User: The target is a DUF2922 domain-containing protein from Bacillota.

Target sequence: MAVKLTMSFKNASENTSSYSIDDPRPDVTDVEVQAVMDDMLAKNIFNTSGGDLVSVAGAKVTTTTINELI

Starting antibody Fv: VH: QVQLVQSGAEVKKPGSSVKVSCKASGYSSLLYVINWVRQAPGQGLEWMGRVILEFGITDYAEKFKKRVTITADKSTSTAYMELSSLRSEDTAVYYCAREDLLTGQFEYWGQGTLVTVSS VL: EIVLTQSPDFQSVTPKEKVTITCSANSAVKYIYWYQQKPDQSPKLWVHGTSKLASGVPSRFSGSGSGTDFTLTINSLEAEDAATYYCHHDTRSSSTFGGGTKVEIK

Modelled complex:
């Protein structure tokens, strides 16, 4: 089972850039994620192909389970 | 490179207080959590509490809740832990550790501060 | 409140042999972290997310487990692996360490 937090931003070219971390805390809150994303925008240490990060587009936690049948 | 530098060793009498500092250097992030963990001689690690530096929000272990105060000065990237009403069993090395806000791992540790409480 | 129980408290192991350290929680937890501490040194993050090795940790280490039972394994013990290992569980409001397992070279 794999758990991943994906944080998505709009860049200066209006394209989406995403950053992921593995195994976020199970009790991580939307407030904590928003605070981290706002800090990433403020510090914006860039070299994206589409320019600086300019705004938050969204965040999600994805859980992947693989059941091998054979 | 993140580095946590703690204040120097202290010798205290029972009933007094101690205040240990923990300064983050190497970069200025306001969105990390400073935890305080102590270790008595020959013993394991014991979590005391934490502060989210940006917000000043604290959480304390129930055992220490009445005697510990953890504060932060975000202008200097420094966290403080003050333990009052010291007893001989409070003799320990006190560590600060930076927690990753989103994963909960204690990624960076200070060098430790020895506090000796002797009558 | 989560309580972590490590076993054994201490083990002395012949070089190149396998070391197994267990960590049991009093109720189910999602992840366990492991720290290595050598004498007179600060702890170091060793394993995160139950099974992911921290940067610089040799591949002879592995972490596994789920629910209440977790394991740190050293496939073939090297001299530099002699240390105390702690398991750790963390939530926003609370944090808990296991009692530690001291590993020595026999």
């Amino acid at each position: 089972m794999a758990v991943k937090l994906t944080m998505s931003f709009k860049n200066a070219s209006e394209n989406t850039s995403s950053y992921s971390i593995d195994d976020p805390r199970p009790d991580v809150t939307d407030v904590e994620v928003q605070a981290v994303m706002d800090d990433m925008l403020a510090k914006n240490i860039f070299n994206t192909s589409g320019g600086d990060l300019v705004s938050v587009a969204g965040a999600k936690v994805t859980t992947t389970t693989i059941n091998e049948l054979i | 490179q993140v580095q946590l530098v703690q204040s120097g060793a202290e010798v205290k009498k029972p009933g007094s207080s101690v205040k240990v500092s923990c300064k983050a250097s190497g970069y200025s992030s306001l969105l990390y959590v400073i935890n305080w963990v102590r270790q008595a001689p020959g013993q394991g690690l014991e979590w005391m509490g934490r502060v989210i530096l940006e917000f000043g929000i604290t959480d304390y272990a129930e055992k220490f809740k009445k005697r510990v105060t953890i504060t932060a000065d975000k202008s200097t990237s420094t966290a403080y832990m003050e333990l009052s009403s010291l007893r001989s069993e409070d003799t320990a090395v006190y560590y600060c550790a930076r927690e990753d806000l989103l994963t909960g791992q204690f990624e960076y540790w200070g060098q430790g501060t020895l506090v000796t409480v002797s009558s | 409140e989560i309580v972590l129980t490590q076993s054994p408290d201490f083990q002395s192991v012949t070089p190149k042999e396998k070391v197994t350290i267990t960590c049991s929680a009093n109720s189910a937890v999602k992840y366990i972290y492991w720290y290595q501490q050598k004498p007179d040194q600060s702890p170091k993050l060793w394993v995160h997310g139950t099974s992911k090795l921290a940067s610089g940790v040799p591949s002879r280490f592995s972490g596994s487990g789920s629910g209440t039972d977790f394991t740190l394994t050293i496939n073939s013990l090297e001299a530099e692996d002699a240390a105390t290992y702690y398991c750790h569980h963390d939530t926003r409001s609370s944090s808990t360490f296991g009692g530690g397992t001291k590993v020595e070279i026999k």

Reply: All structures and binding effects here come from computation, not measurement.

User: Numbering each chain sequentially, what does valine in place of heavy Gly104 do?

Reply: The glycine grazes target Arg25. The mutant is predicted to bind more weakly and has no reliable placement on the target. This loop position may lack room for a side chain.

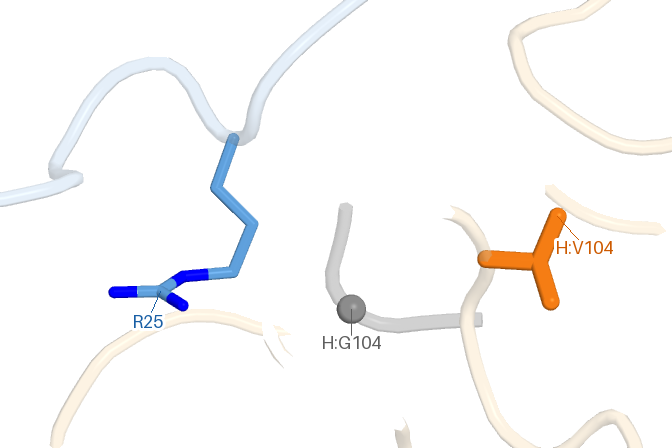
Valine at heavy 104 near target Arg25, overlaid on the earlier pose, with the old residue gray, the new orange and the target blue. Only one of the repeated predictions is pictured each time, with dashes for its possible hydrogen bonds; a bond that most other predictions lack is treated as absent in the text.

User: What about histidine in place of light Tyr31, with isoleucine in place of light Tyr33?

Reply: Tyr31 rests against target Asp23 and Pro26, while Tyr33 makes no lasting contact. The pair gives a predicted loss, so the starting design remains the reference. The binding mode becomes uncertain, and neither replacement can be singled out.

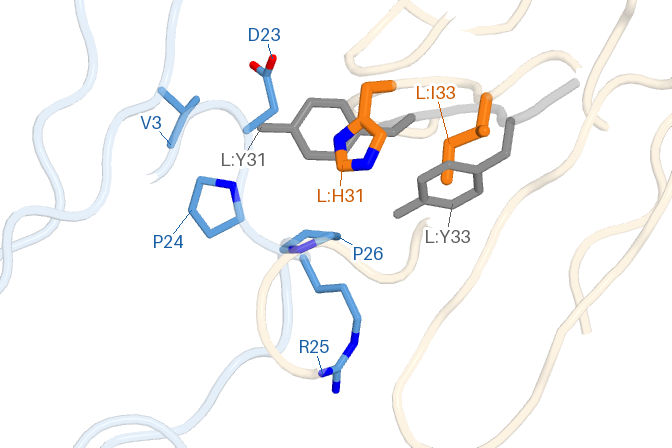
Histidine at light 31 and isoleucine at light 33, with target Asp23 and Pro26.

User: Light Asp90 brushes target Arg25. How does leucine in its place fare?

Reply: It brings a predicted gain and becomes the reference. Leu90 has no steady target contact here, while light Arg92 picks up target Thr29 and loses its salt bridge to target Glu32. Removing a possibly half-buried charge may help, though the contacts do not settle this.

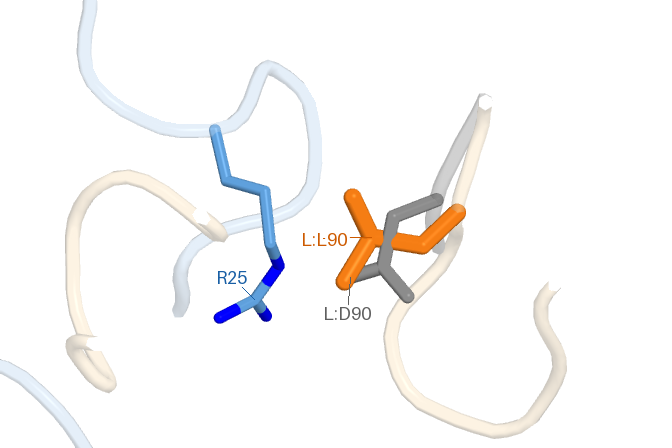
Leucine at light 90, with target Arg25.

User: Suppose we put tyrosine in place of heavy Leu31, proline in place of heavy Phe55 and glutamate in place of light Arg92?

Reply: Leu31 lies against Ala35, Val36 and Asp39 of the target helix, and Phe55 against Ala35. Arg92 sits near target Arg25, touches Thr29 and hydrogen-bonds to the Asp27 backbone. The predicted loss is large, with no dependable pose. Glutamate may be repelled by target Asp27 and Glu32, but both helix contacts are altered too.

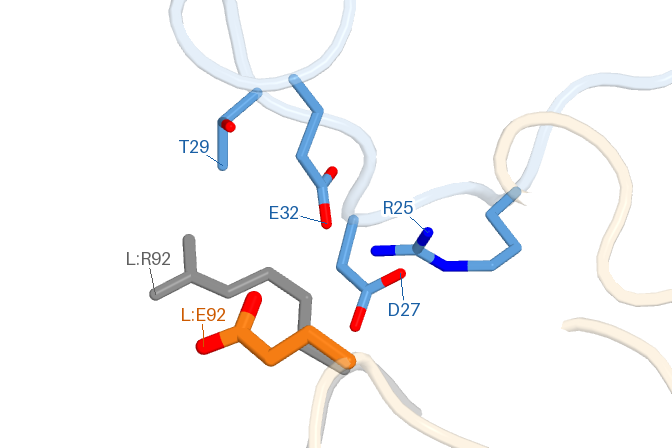
Glutamate at light 92, with target Arg25, Asp27, Thr29 and Glu32.

User: And glutamate in place of light Lys30, with leucine in place of light Tyr31?

Reply: Both original residues touch target Pro26, and the tyrosine also reaches Asp23. This mutant is predicted to bind more tightly and is the new reference. Both new side chains meet Pro26, and the Asp23 contact goes. Leucine plausibly suits the nonpolar proline ring, although the gain belongs to the pair.

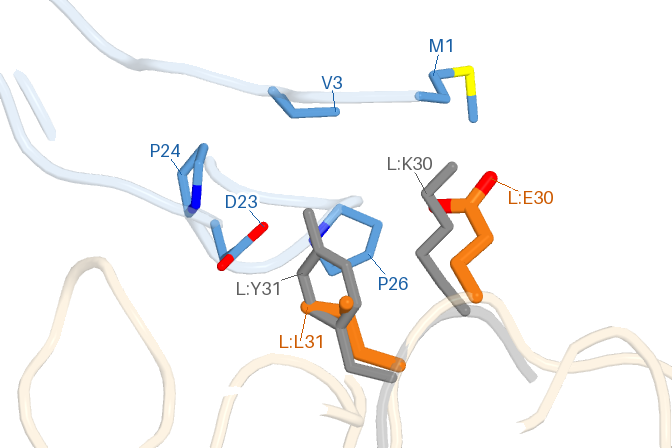
Glutamate at light 30 and leucine at light 31, with target Asp23, Pro24 and Pro26.

User: Does isoleucine in place of heavy Tyr27 matter?

Reply: The tyrosine only skims target Lys43. The replacement is predicted to be neutral and is not kept. Isoleucine makes no lasting contact, suggesting that the original one contributes little.

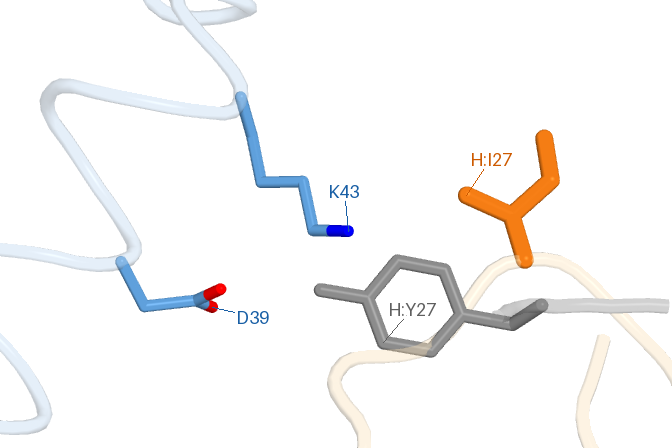
Isoleucine at heavy 27, with target Asp39 and Lys43.

User: What happens with asparagine in place of heavy Gly104 and proline in place of light Arg92?

Reply: Gly104 sits just within reach of target Arg25, and Arg92 engages target Asp27 and Thr29. By the model, the mutant is far less likely to bind. Its position on the target is unresolved. Asparagine may crowd the glycine site, and proline restricts the backbone and has no amide hydrogen to donate.

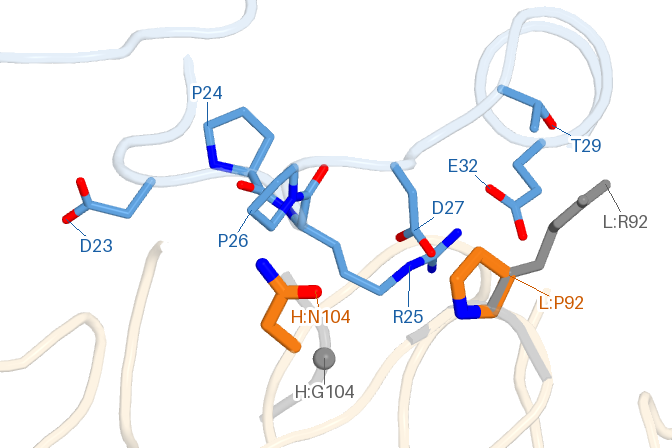
Asparagine at heavy 104 and proline at light 92, overlaid on the earlier pose, with target Arg25, Asp27 and Thr29.

User: How about aspartate in place of heavy Thr103, with tyrosine in place of light Arg92?

Reply: Thr103 lightly contacts the target from Ile21 through Arg25, and Arg92 holds the Asp27 backbone. The combination is predicted to be deleterious. The pose shifts, with Tyr92 lying along the target helix and hydrogen-bonding to Glu32 and Asp39, while Asp103 only grazes target Asp23 through Arg25. Heavy Phe55 and Ile57 gain helix contacts, but heavy Leu31 loses its own, apparently a poor trade.

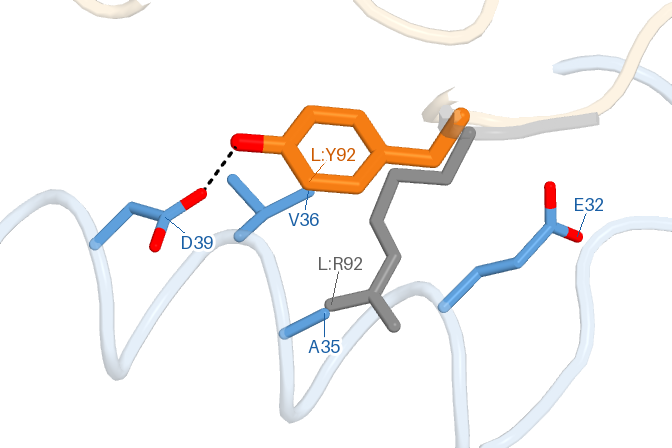
Tyrosine at light 92, with the earlier binder overlaid on the new pose, beside target Glu32, Ala35, Val36 and Asp39.

User: What of serine in place of heavy Leu31 and aspartate in place of light Arg92?

Reply: The leucine covers target Ala35, Val36 and Asp39, and the arginine meets target Asp27 and Thr29. A large loss is predicted. Serine scarcely reaches the helix, although heavy Leu30 gains target Lys43. Asp92 keeps the backbone hydrogen bond but puts negative charge beside Asp27. Lost packing and repulsion probably both contribute.

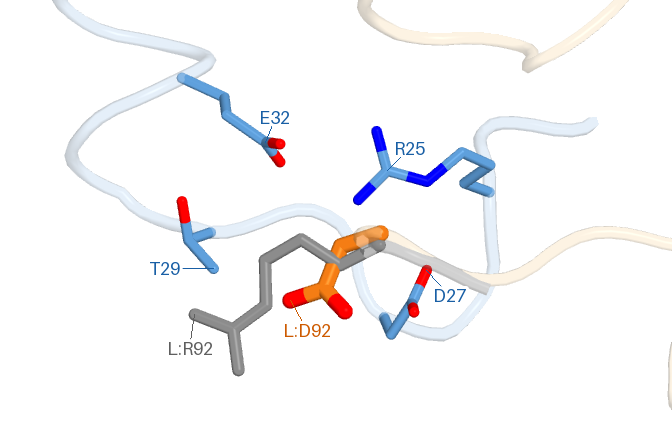
Aspartate at light 92, with target Arg25, Asp27, Thr29 and Glu32.

User: And phenylalanine in place of heavy Leu101, with glutamate in place of light Leu90?

Reply: Leu101 hydrogen-bonds to target Arg25 through the backbone and touches Glu32 and Val36. In the reference, Leu90 now leans on Arg25. The mutant is predicted to bind more weakly. Phe101 preserves the leucine's contacts, but Glu90 hardly meets Arg25. Heavy Phe55 loses target Ala35, and light Arg92 loses target Thr29. This fits light 90 preferring a nonpolar residue, though phenylalanine may share the blame.

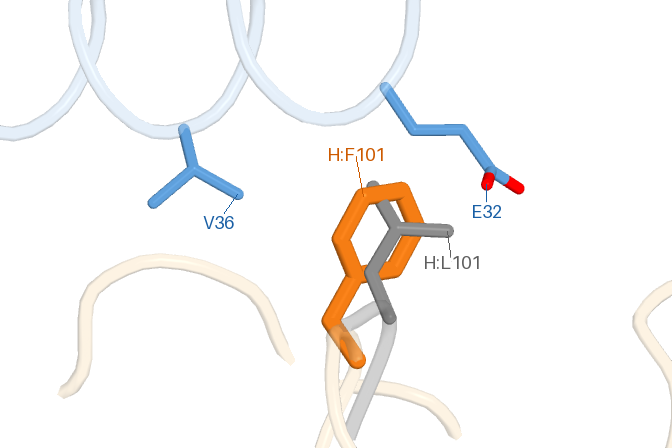
Phenylalanine at heavy 101, with target Glu32 and Val36.

User: What follows from glutamate in place of heavy Leu101 and isoleucine in place of heavy Gly104?

Reply: Both original residues border target Arg25, and the leucine also contacts Glu32 and Val36. The pair is predicted to be strongly deleterious, and no trustworthy pose emerges. Glutamate would face the like charge of Glu32, while isoleucine may crowd the loop as valine seems to.

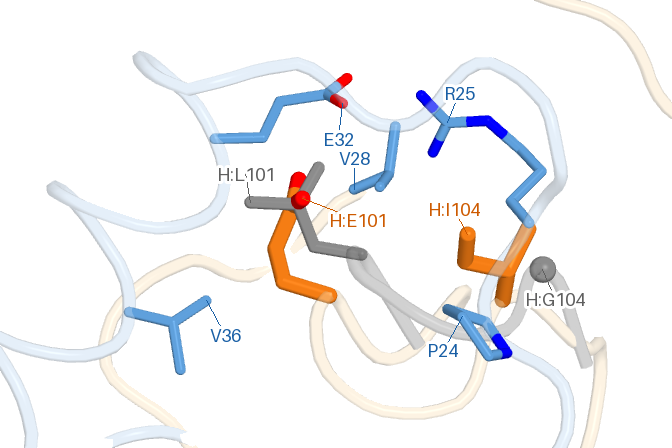
Glutamate at heavy 101 and isoleucine at heavy 104, overlaid on the earlier pose, with target Arg25, Glu32 and Val36.

User: What does tyrosine in place of heavy Thr103 do?

Reply: The threonine skirts target Ile21 through Arg25. The result is a large predicted loss, with no settled binding mode. The ring may be hard to accommodate among its present neighbors, but there are no reliable contacts to confirm that.

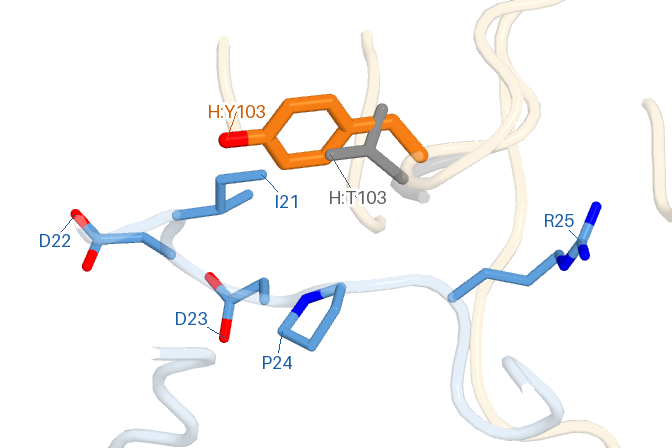
Tyrosine at heavy 103, with target Ile21 through Arg25.

User: And threonine in place of both heavy Leu102 and light Arg92?

Reply: Leu102 nestles among target Leu5, Met7, Ile21, Val33 and Val36, and forms a backbone-to-backbone hydrogen bond with Arg25. Arg92 contacts target Asp27 and Thr29. The model makes this mutant much less likely to bind and cannot place it reliably. Small, polar threonine probably underfills the hydrophobic pocket, though losing the arginine could also matter.

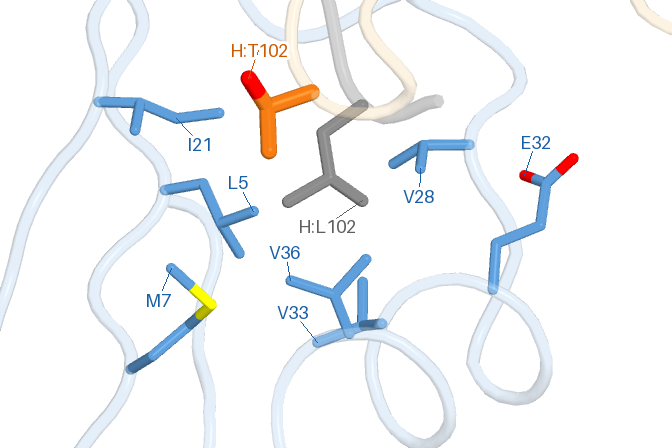
Threonine at heavy 102, overlaid on the earlier pose, with target Leu5, Met7, Ile21, Val33 and Val36.

User: In the heavy chain, what about glutamate in place of Ser28, asparagine in place of Glu99 and tyrosine in place of Thr103?

Reply: All three have only glancing target contacts: Ser28 with Lys43, Glu99 with Arg25, and Thr103 with Ile21 through Arg25. Together the replacements are predicted to be beneficial, and the mutant becomes the reference.

Glu28 lies against target Lys43 and Ile45, Tyr103 meets target Ile21, and Asn99 has no steady contact. Heavy Ser29 gains a backbone hydrogen bond to Lys43. Heavy Leu102 trades target Leu5 for Val28 and Glu32, and heavy Phe55 loses target Ala35. Since tyrosine alone gives a large predicted loss, its effect depends on one or both partners. Perhaps the shorter Asn99 lets the loop adjust, or Glu28 steadies the complex.

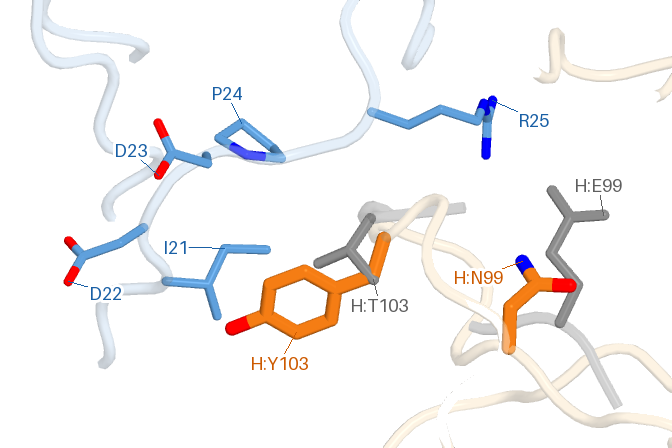
Tyrosine at heavy 103 and asparagine at heavy 99, with target Ile21 through Arg25.

User: How does isoleucine in place of light Leu31 compare?

Reply: The leucine rests on target Pro26. Predicted binding is essentially unchanged, so the reference stands. Isoleucine keeps that contact, suggesting that either aliphatic shape serves.

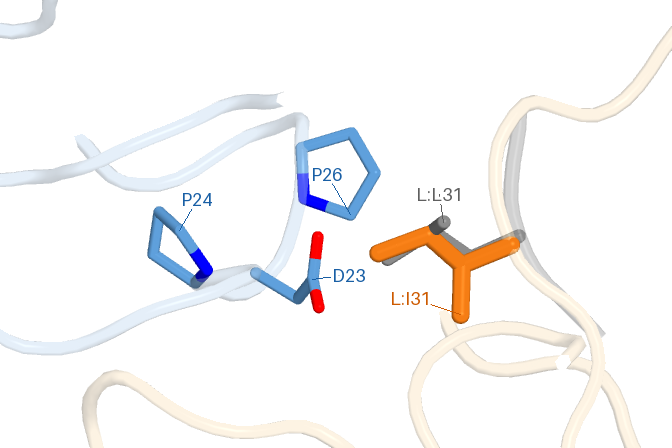
Isoleucine at light 31, with target Asp23, Pro24 and Pro26.

User: Which design is best overall, and what does this target want?

Reply: The best carries heavy Glu28, Asn99 and Tyr103 with light Glu30, Leu31 and Leu90. It is predicted to bind far more tightly than the start, with a confidently modelled interface.

Final sequence: VH: QVQLVQSGAEVKKPGSSVKVSCKASGYESLLYVINWVRQAPGQGLEWMGRVILEFGITDYAEKFKKRVTITADKSTSTAYMELSSLRSEDTAVYYCARNDLLYGQFEYWGQGTLVTVSS VL: EIVLTQSPDFQSVTPKEKVTITCSANSAVELIYWYQQKPDQSPKLWVHGTSKLASGVPSRFSGSGSGTDFTLTINSLEAEDAATYYCHHLTRSSSTFGGGTKVEIK

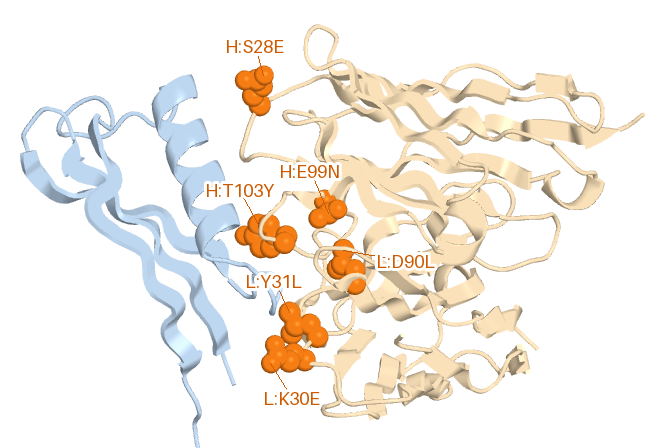
The final complex, with the target pale blue, the binder pale orange and the changed side chains as orange spheres.

The predictions favor a hydrophobic core, with heavy Leu102 among target Met7, Ile21, Val28, Val33 and Val36, and heavy Leu30, Leu31 and Leu101 along the helix. Backbone hydrogen bonds tie heavy 101 and 102 to target Arg25, heavy Ser29 to target Lys43, and light Arg92 to target Asp27. Light Lys52 forms a salt bridge with target Asp23.

Around these, they favor an aliphatic residue at light 31 against target Pro26, alongside light Glu30, and leucine over an acid at light 90. Heavy Tyr103 is favored only in the company of heavy Glu28 and Asn99, and heavy 104 is best left as glycine. They argue against small polar residues at heavy 31 and 102, acids facing target Asp27 or Glu32, and giving up light Arg92, although that evidence all comes from combined replacements.